# A nanobody against a bacterial DUF1871 family protein

The target is a bacterial DUF1871 family protein: MHDRRTHAKRITDEIRQVLIEQWDPIGVMDDPEWPRDEYDSYIGELYRYLARGESAEFIARHLCHLEESMMGLGRLPESVRLPVARALKAIDVSPRE

The starting nanobody, numbered sequentially along its chain: EVQLVESGGGLVKPGGSLRLSCAASGFTFSKAAMAWFRQAPGKEREFVSAIRRNGRTDYVDSVKGRFTISRDNAKNSLYLQMNSLRAEDTAVYYCAAVAQKPGTGEPESYWGQGTLVTVSS

Folding the sequences together gives this model.
């Protein structure tokens, strides 16, 4: 029980760090007054997609969709967000003991 | 009132260069994400390039290495340097901003009227 909760928390924290350091589509995370949990509402779905083994392309399309909804600009091509999606895919989501 | 005014479009031969400018007013420019989009005749408006508040940039693949986005926060201006222009770059180019709406703080998008770039022999 504690191992699974610690495992899920680690993965959640790793996803958050990628969203802050590499995604940050509005560019606010360099502002020390901006909340570090700004993108936390997106973590749950990303976690599920990583656990299900969704492709980097699928995740990149999802990120582009979120940005379209968040910013109201037209949709970016998924290739623009493939590097972020690959960073997310690099997170080890397999069970650990 | 938010205003985005593009300039610098024109007719240019393939391989040539143009520099687009966008003069912004009515919002705190340094706190906005800025972008260029373009629309060719008969096509949907498409993303070209973006520059965030923190200076990070994004480009659509077809313009990487040829186009450079930049911003000058002191002049409230956004730029797009376009080199090695091709016929497929012909489009109306639009300046766009994502800025906080006065009074609510919610992000909101704003658009200019566009400037025409024609790349032709």
């Amino acid at each position: 029980m504690h191992d699974r909760r610690t495992h899920a928390k680690r993965i959640t924290d790793e996803i958050r760090q990628v969203l802050i350091e590499q995604w940050d589509p509005i560019g606010v995370m360099d502002d020390p007054e901006w909340p570090r949990d700004e993108y936390d509402s997106y973590i749950g779905e990303l976690y599920r997609y990583l656990a299900r083994g969704e492709s980097a392309e699928f995740i990149a399309r999802h990120l582009c969709h979120l940005e379209e909804s968040m910013m109201g600009l037209g949709r970016l091509p998924e290739s623009v967000r493939l590097p972020v999606a690959r960073a997310l895919k690099a997170i080890d989501v397999s069970p650990r003991e | 009132e938010v205003q985005l005014v593009e300039s610098g479009g024109g007719l240019v031969k393939p391989g040539g260069s143009l520099r687009l400018s966008c003069a912004a007013s009515g919002f705190t420019f340094s706190k906005a994400a800025m972008a260029w989009f373009r629309q060719a005749p008969g096509k949907e408006r498409e993303f070209v390039s973006a520059i965030r508040r923190n200076g990070r940039t994004d480009y659509v693949d077809s313009v990487k290495g040829r186009f450079t986005i930049s911003r000058d926060n002191a002049k409230n201006s956004l730029y797009l340097q376009m080199n090695s222009l091709r016929a497929e770059d012909t489009a109306v180019y639009y300046c766009a901003a994502v800025a906080q709406k006065p009074g609510t703080g919610e992000p909101e998008s704003y658009w200019g009227q566009g400037t025409l770039v024609t790349v032709s022999s």

Every structure and outcome here is a computed prediction, and none comes from a measurement.

## CDR2 and CDR3 at the target's loops

Round 1 makes Arg56His + Tyr59His in the binder's CDR2. Arg56 hydrogen-bonds to the backbone of target Glu21, while Tyr59 only grazes target Val80. The prediction for the pair is that binding is down, so the starting design remains the running best. His56 keeps no steady contact, and His59 is as peripheral as the tyrosine. Histidine is probably too short to replace arginine's hydrogen bond, though the edits are not tested separately.

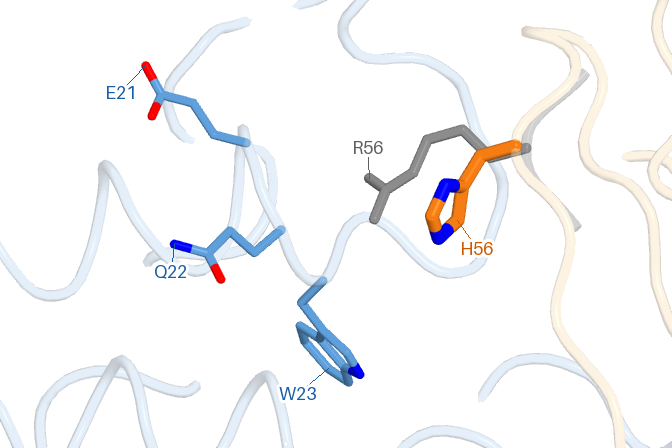
Arg56His near target Glu21, Gln22 and Trp23, with the old side chain gray, the new one orange and target residues blue. Each close-up shows one of several predicted models, with close polar atoms joined by dashes; a bond that most other predictions lack is treated as absent in the text.

Round 2 makes Val98Arg in CDR3, where the valine rests against target Met71 and Leu73. In the model, the edit renders the binder far less sticky, and it is dropped. The variant cannot be placed reliably on the target. A long, charged side chain presumably fits badly among these nonpolar residues, which offer nothing to replace the water it must shed.

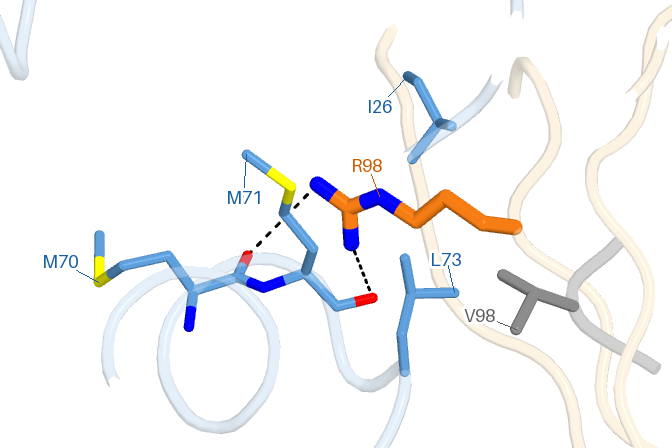
Val98Arg near target Ile26, Met70, Met71 and Leu73.

Round 3 makes Pro107Trp in CDR3, replacing a proline that just brushes target Met70. The variant's predicted affinity is far higher, and it becomes the running best. Trp107 lies against target Ile26 and Met70. Binder Arg52 and Arg53 also gain contact with that isoleucine, Arg53 adding a backbone-to-backbone hydrogen bond. The broad indole seems to cover nonpolar surface that proline leaves open, and may help seat the target loop against CDR2.

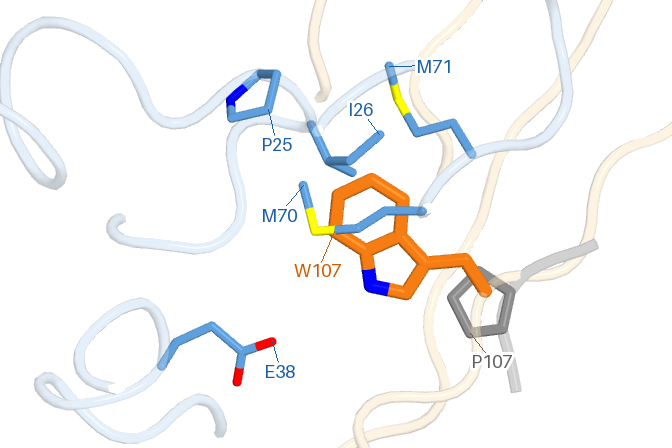
Pro107Trp near target Pro25, Ile26, Met70 and Met71.

Round 4 makes Asn54Lys in CDR2, where the asparagine touches target Gly27 and Asp30. The expected effect is weaker binding, so Asn54 stays. Lys54 touches target Asp30 and hydrogen-bonds to it through its own backbone, but forms no salt bridge. Binder Arg53 gains contact with the same aspartate and loses its hold on target Ile26 and Val28. That disturbance probably outweighs any benefit of placing a positive charge near an acid.

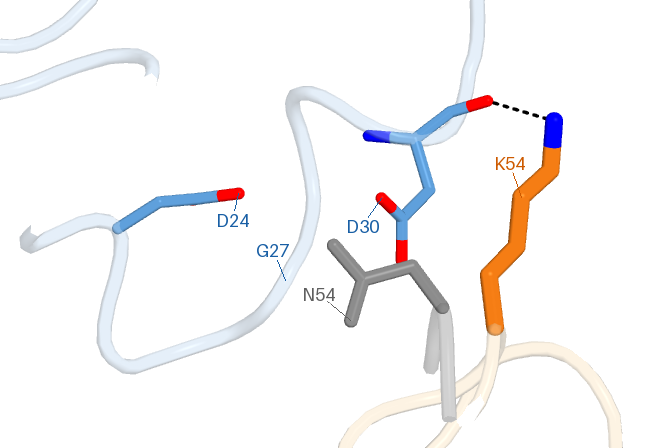
Asn54Lys near target Asp24, Gly27 and Asp30.

Round 5 makes Arg53Asn + Ser109Trp. Binder Arg53 lies along target Ile26, Gly27 and Val28, with a backbone hydrogen bond to the isoleucine and a salt bridge to target Asp31. Binder Ser109 touches target Leu73. The variant is predicted to be a far poorer binder and is set aside. No dependable bound arrangement emerges, so contacts cannot show whether shortening one side chain or enlarging the other is responsible.

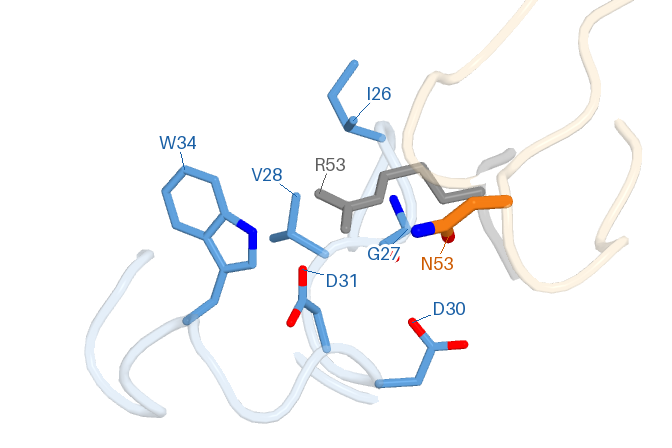
Arg53Asn, overlaid on the earlier design's pose, near target Ile26, Gly27, Val28 and Asp31.

## The patches around target Glu38 and Arg81

Round 6 makes Gly105Arg in CDR3, where the glycine has no lasting contact with the target. The computed call is that binding is up, and the edit joins the running best. Arg105 meets target Pro35 and forms salt bridges with target Asp37 and Glu38. Elsewhere, binder Asn54 gains a hydrogen bond to target Asp30, while binder Arg53 loses its salt bridge. The gain plausibly comes from a long side chain reaching unused surface, although this round cannot separate reach from charge.

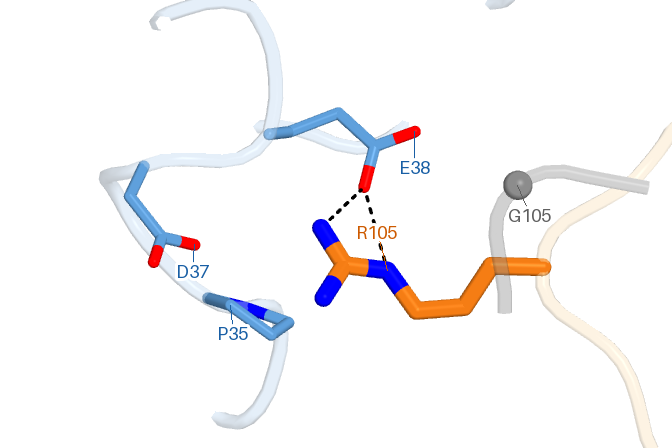
Gly105Arg near target Pro35, Asp37 and Glu38.

Round 7 makes Tyr59Arg, at the CDR2 position that skims target Val80. The edit leaves the modelled binder about as sticky as before, and Tyr59 is kept. The arginine hardly reaches that valine either, which suggests that this side chain contributes little to the interface.

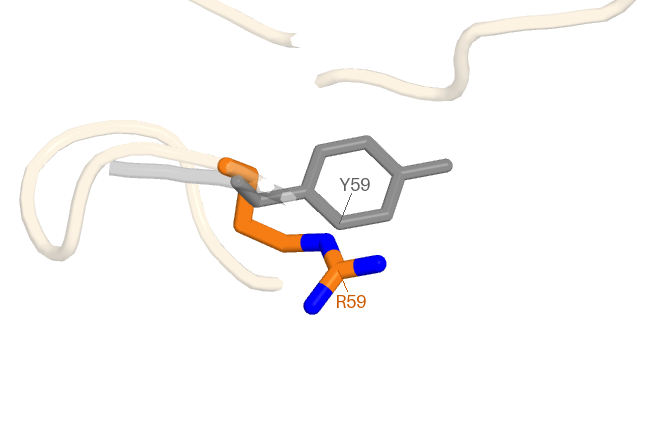
Tyr59Arg, with no target residue close enough to be drawn.

Round 8 makes Arg52Trp in CDR2. The arginine hydrogen-bonds to the backbone of target Trp23 and Asp24 and lies over target Pro25, Ile26 and Gly27, close to the like charge of target Arg81. Predicted affinity is lower than that of the running best, which stands. Trp52 touches target Pro25, Ile26, Met71 and Leu76 but lacks the hydrogen bonds, and binder Asn54 lets go of target Asp30. Those polar contacts appear to be worth more than added nonpolar contact and relief from repulsion.

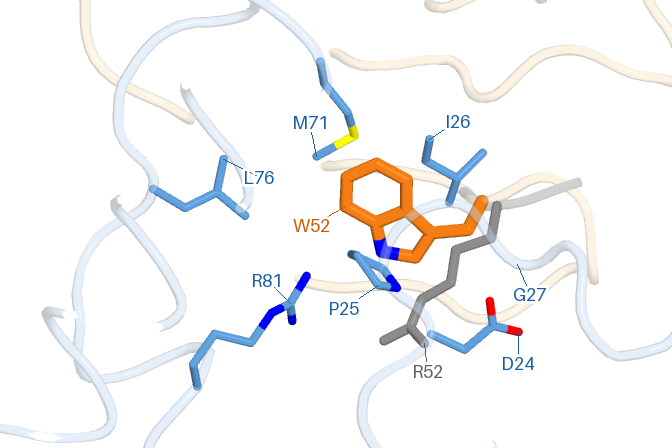
Arg52Trp near target Asp24, Pro25, Ile26, Met71, Leu76 and Arg81.

Round 9 makes Asp58Gln in CDR2, where the aspartate touches target Val80 and forms a salt bridge with target Arg81. Binding is expected to get much weaker, and the edit is discarded. Gln58 keeps the valine contact but, being neutral, loses the salt bridge. A negative charge may matter especially here because it also offsets the repulsion between target Arg81 and binder Arg52.

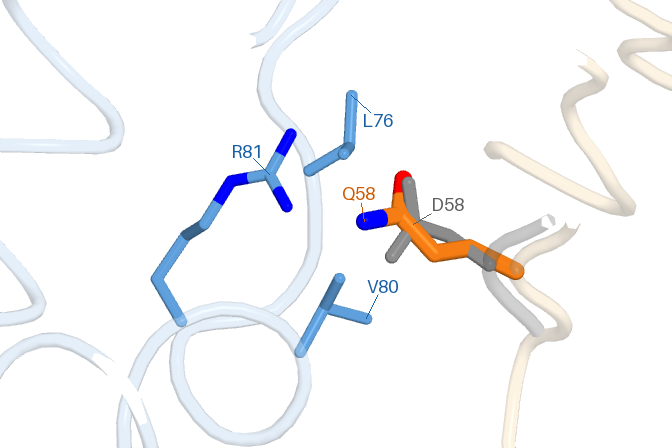
Asp58Gln near target Leu76, Val80 and Arg81.

## The nonpolar surface around target Ile26 and Leu73

Round 10 makes Gln100Arg + Trp107Phe in CDR3. Gln100 has only glancing contact with target Trp34, while Trp107 now sits against target Ile26, Val28 and Trp34. The pair gives a poorer predicted binder and is not kept. Arg100 makes fuller contact with target Trp34, but Phe107 no longer reaches target Val28. The smaller ring is a plausible cause, though the arginine may share the blame.

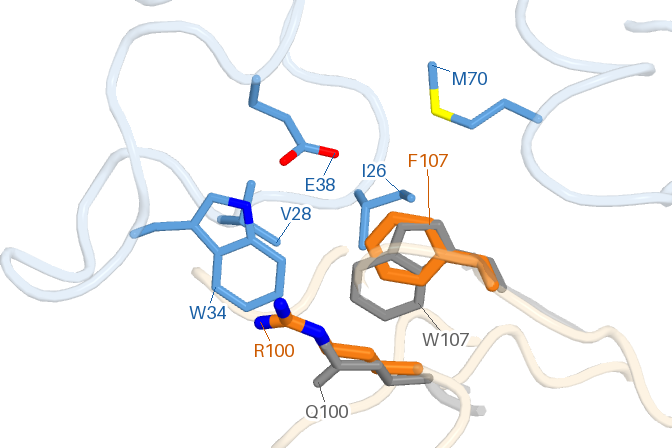
Gln100Arg + Trp107Phe near target Ile26, Val28 and Trp34.

Round 11 makes Trp107Ile alone, changing the same contact with target Ile26, Val28 and Trp34. The prediction is that binding is sharply down, so the tryptophan stays. Ile107 misses target Val28, and binder Arg52 loses its contacts with target Ile26 and Gly27 and its hydrogen bond to target Asp24. A large, flat ring apparently both covers this surface and supports the neighboring CDR2 contacts.

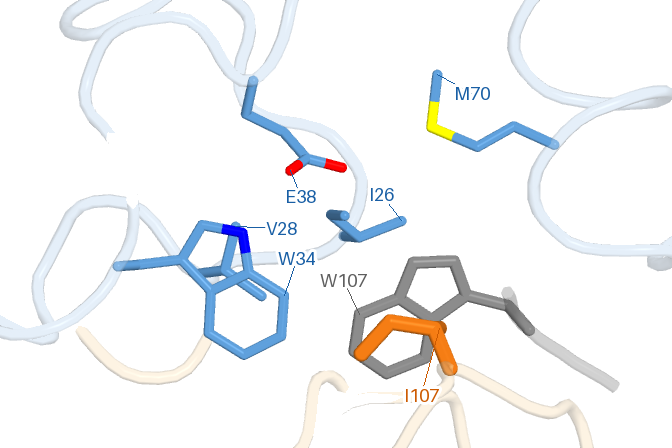
Trp107Ile near target Ile26, Val28, Trp34 and Met70.

Round 12 makes Arg56Tyr + Ser109Phe. The old binder residues hydrogen-bond to the target backbone, Arg56 at Glu21 and Ser109 at Gly72. As modelled, the edits render the binder far less sticky, and neither is retained. The variant's position on the target is too uncertain to read contacts from. Bulky rings may forfeit the hydrogen bonds or crowd the interface, but neither edit can be singled out.

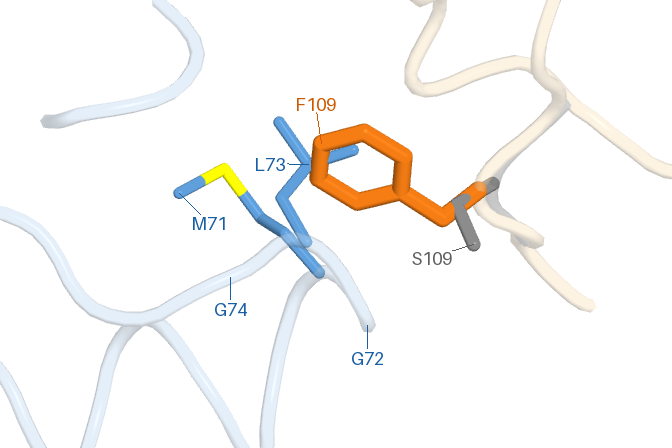
Ser109Phe, overlaid on the earlier design's pose, near target Met71, Gly72, Leu73 and Gly74.

Round 13 makes Ala33Tyr + Ala99Ile. Ala33 in CDR1 touches target Ile26, and Ala99 in CDR3 has no consistent target contact. The variant's computed affinity is higher, and both edits enter the running best. Tyr33 keeps the contact with target Ile26 and extends to target Met71 and Leu73, while Ile99 stays off the target. The ring may fill space between the target's loops, although an indirect contribution from Ile99 cannot be excluded.

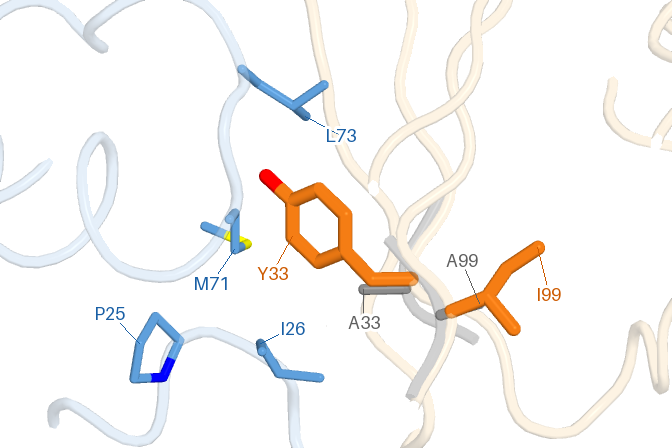
Ala33Tyr + Ala99Ile near target Pro25, Ile26, Met71 and Leu73.

## The charged side chains of CDR3 and CDR2

Round 14 makes Arg105Met, replacing a binder arginine that now pairs with target Glu38. Binding is expected to get neither stronger nor weaker, and Arg105 remains. Met105 gives up the salt bridge and leans on target Trp34 instead. Charge therefore seems dispensable here if a long side chain finds another contact.

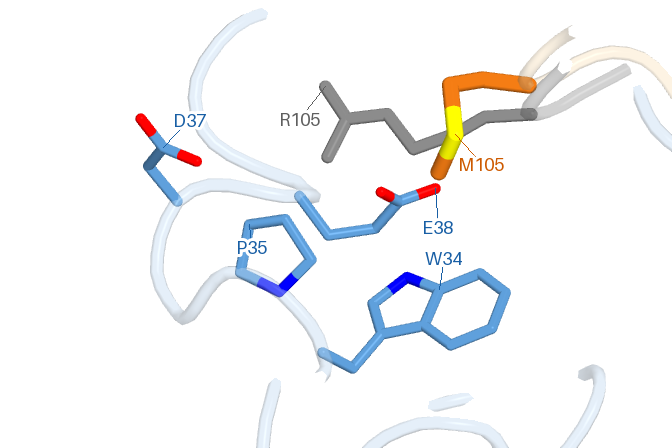
Arg105Met near target Trp34, Pro35, Asp37 and Glu38.

Round 15 makes Asp58Glu + Trp107Phe. Binder Asp58 engages target Val80 and Arg81, and binder Trp107 covers target Ile26, Val28 and Trp34. The variant is predicted to bind more poorly than the running best and is dropped. Glu58 preserves both the valine contact and the salt bridge, whereas Phe107 again falls short of target Val28. The echo of round 10 points toward the smaller ring, though phenylalanine is never tested alone.

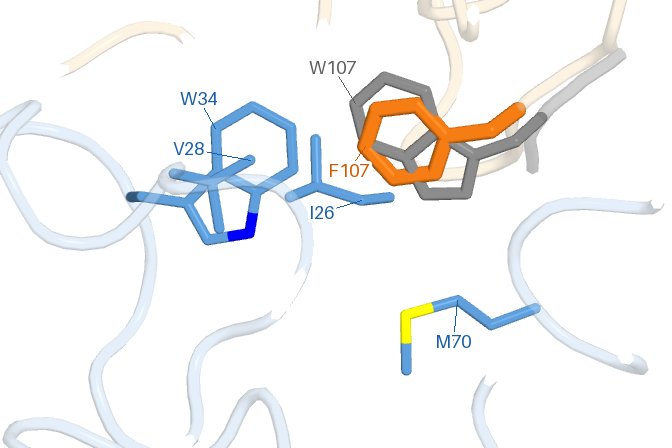
Trp107Phe near target Ile26, Val28, Trp34 and Met70.

Round 16 makes Arg52Met + Arg53His in CDR2. Together these arginines cover the target from Pro25 to Val28 and hydrogen-bond to its backbone at Trp23, Asp24 and Ile26. The computed call is that binding is far down, and both arginines stay. Met52 preserves the packing but not the hydrogen bonds. His53 shifts to target Gly27, and binder Tyr33 loses target Ile26. As in round 8, a looser hold on the loop's backbone is a likely cause, with each edit's share unknown.

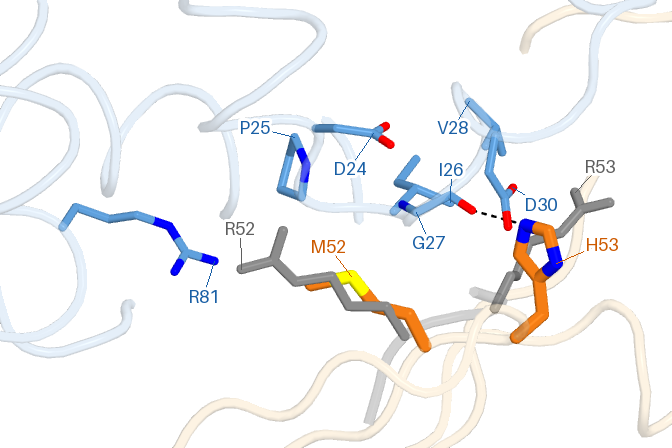
Arg52Met + Arg53His near target Asp24, Pro25, Ile26, Gly27 and Val28.

## The whole interface

The overall best carries Ala33Tyr + Ala99Ile + Gly105Arg + Pro107Trp. It is predicted to bind far better than the start, with a confidently modelled interface.

Its sequence: EVQLVESGGGLVKPGGSLRLSCAASGFTFSKAYMAWFRQAPGKEREFVSAIRRNGRTDYVDSVKGRFTISRDNAKNSLYLQMNSLRAEDTAVYYCAAVIQKPGTREWESYWGQGTLVTVSS

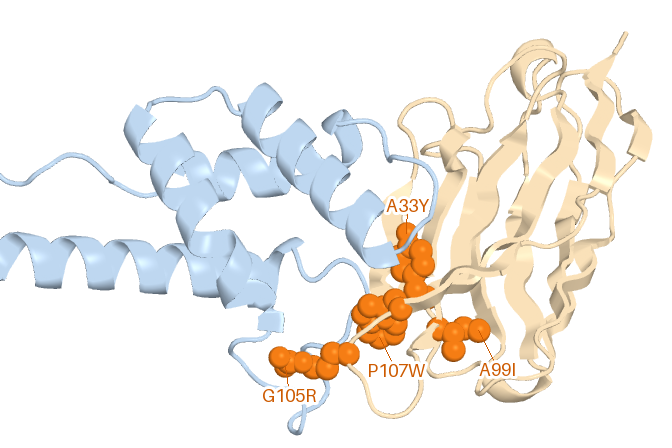
The final complex, with the target pale blue, the binder pale orange and side chains that differ from the start as orange spheres.

The predictions favor a binder that covers the target's nonpolar loop residues. Against target Ile26, Val28 and Trp34, binder position 107 does best with tryptophan. Target Met71 and Leu73 suit the binder's compact Val98 and its Tyr33, the latter tested only alongside Ile99. Framework Phe37, Phe47 and Trp111 extend this cover but are never varied.

Around that surface, the predictions favor polar anchors on the binder: Arg52, Arg53 and Arg56 along the target backbone, Asn54 at target Asp30, and a negative charge at 58 facing target Arg81. Binder position 105 accepts a long side chain, either arginine or methionine, and position 59 takes arginine about as well as tyrosine.

They disfavor arginine at binder position 98, lysine at 54, a neutral amide at 58 and smaller side chains at 107. Variants that trade the hydrogen-bonding side chains at 52, 56 or 109 for aromatic or nonpolar ones also fare worse, though most of that evidence comes from paired edits.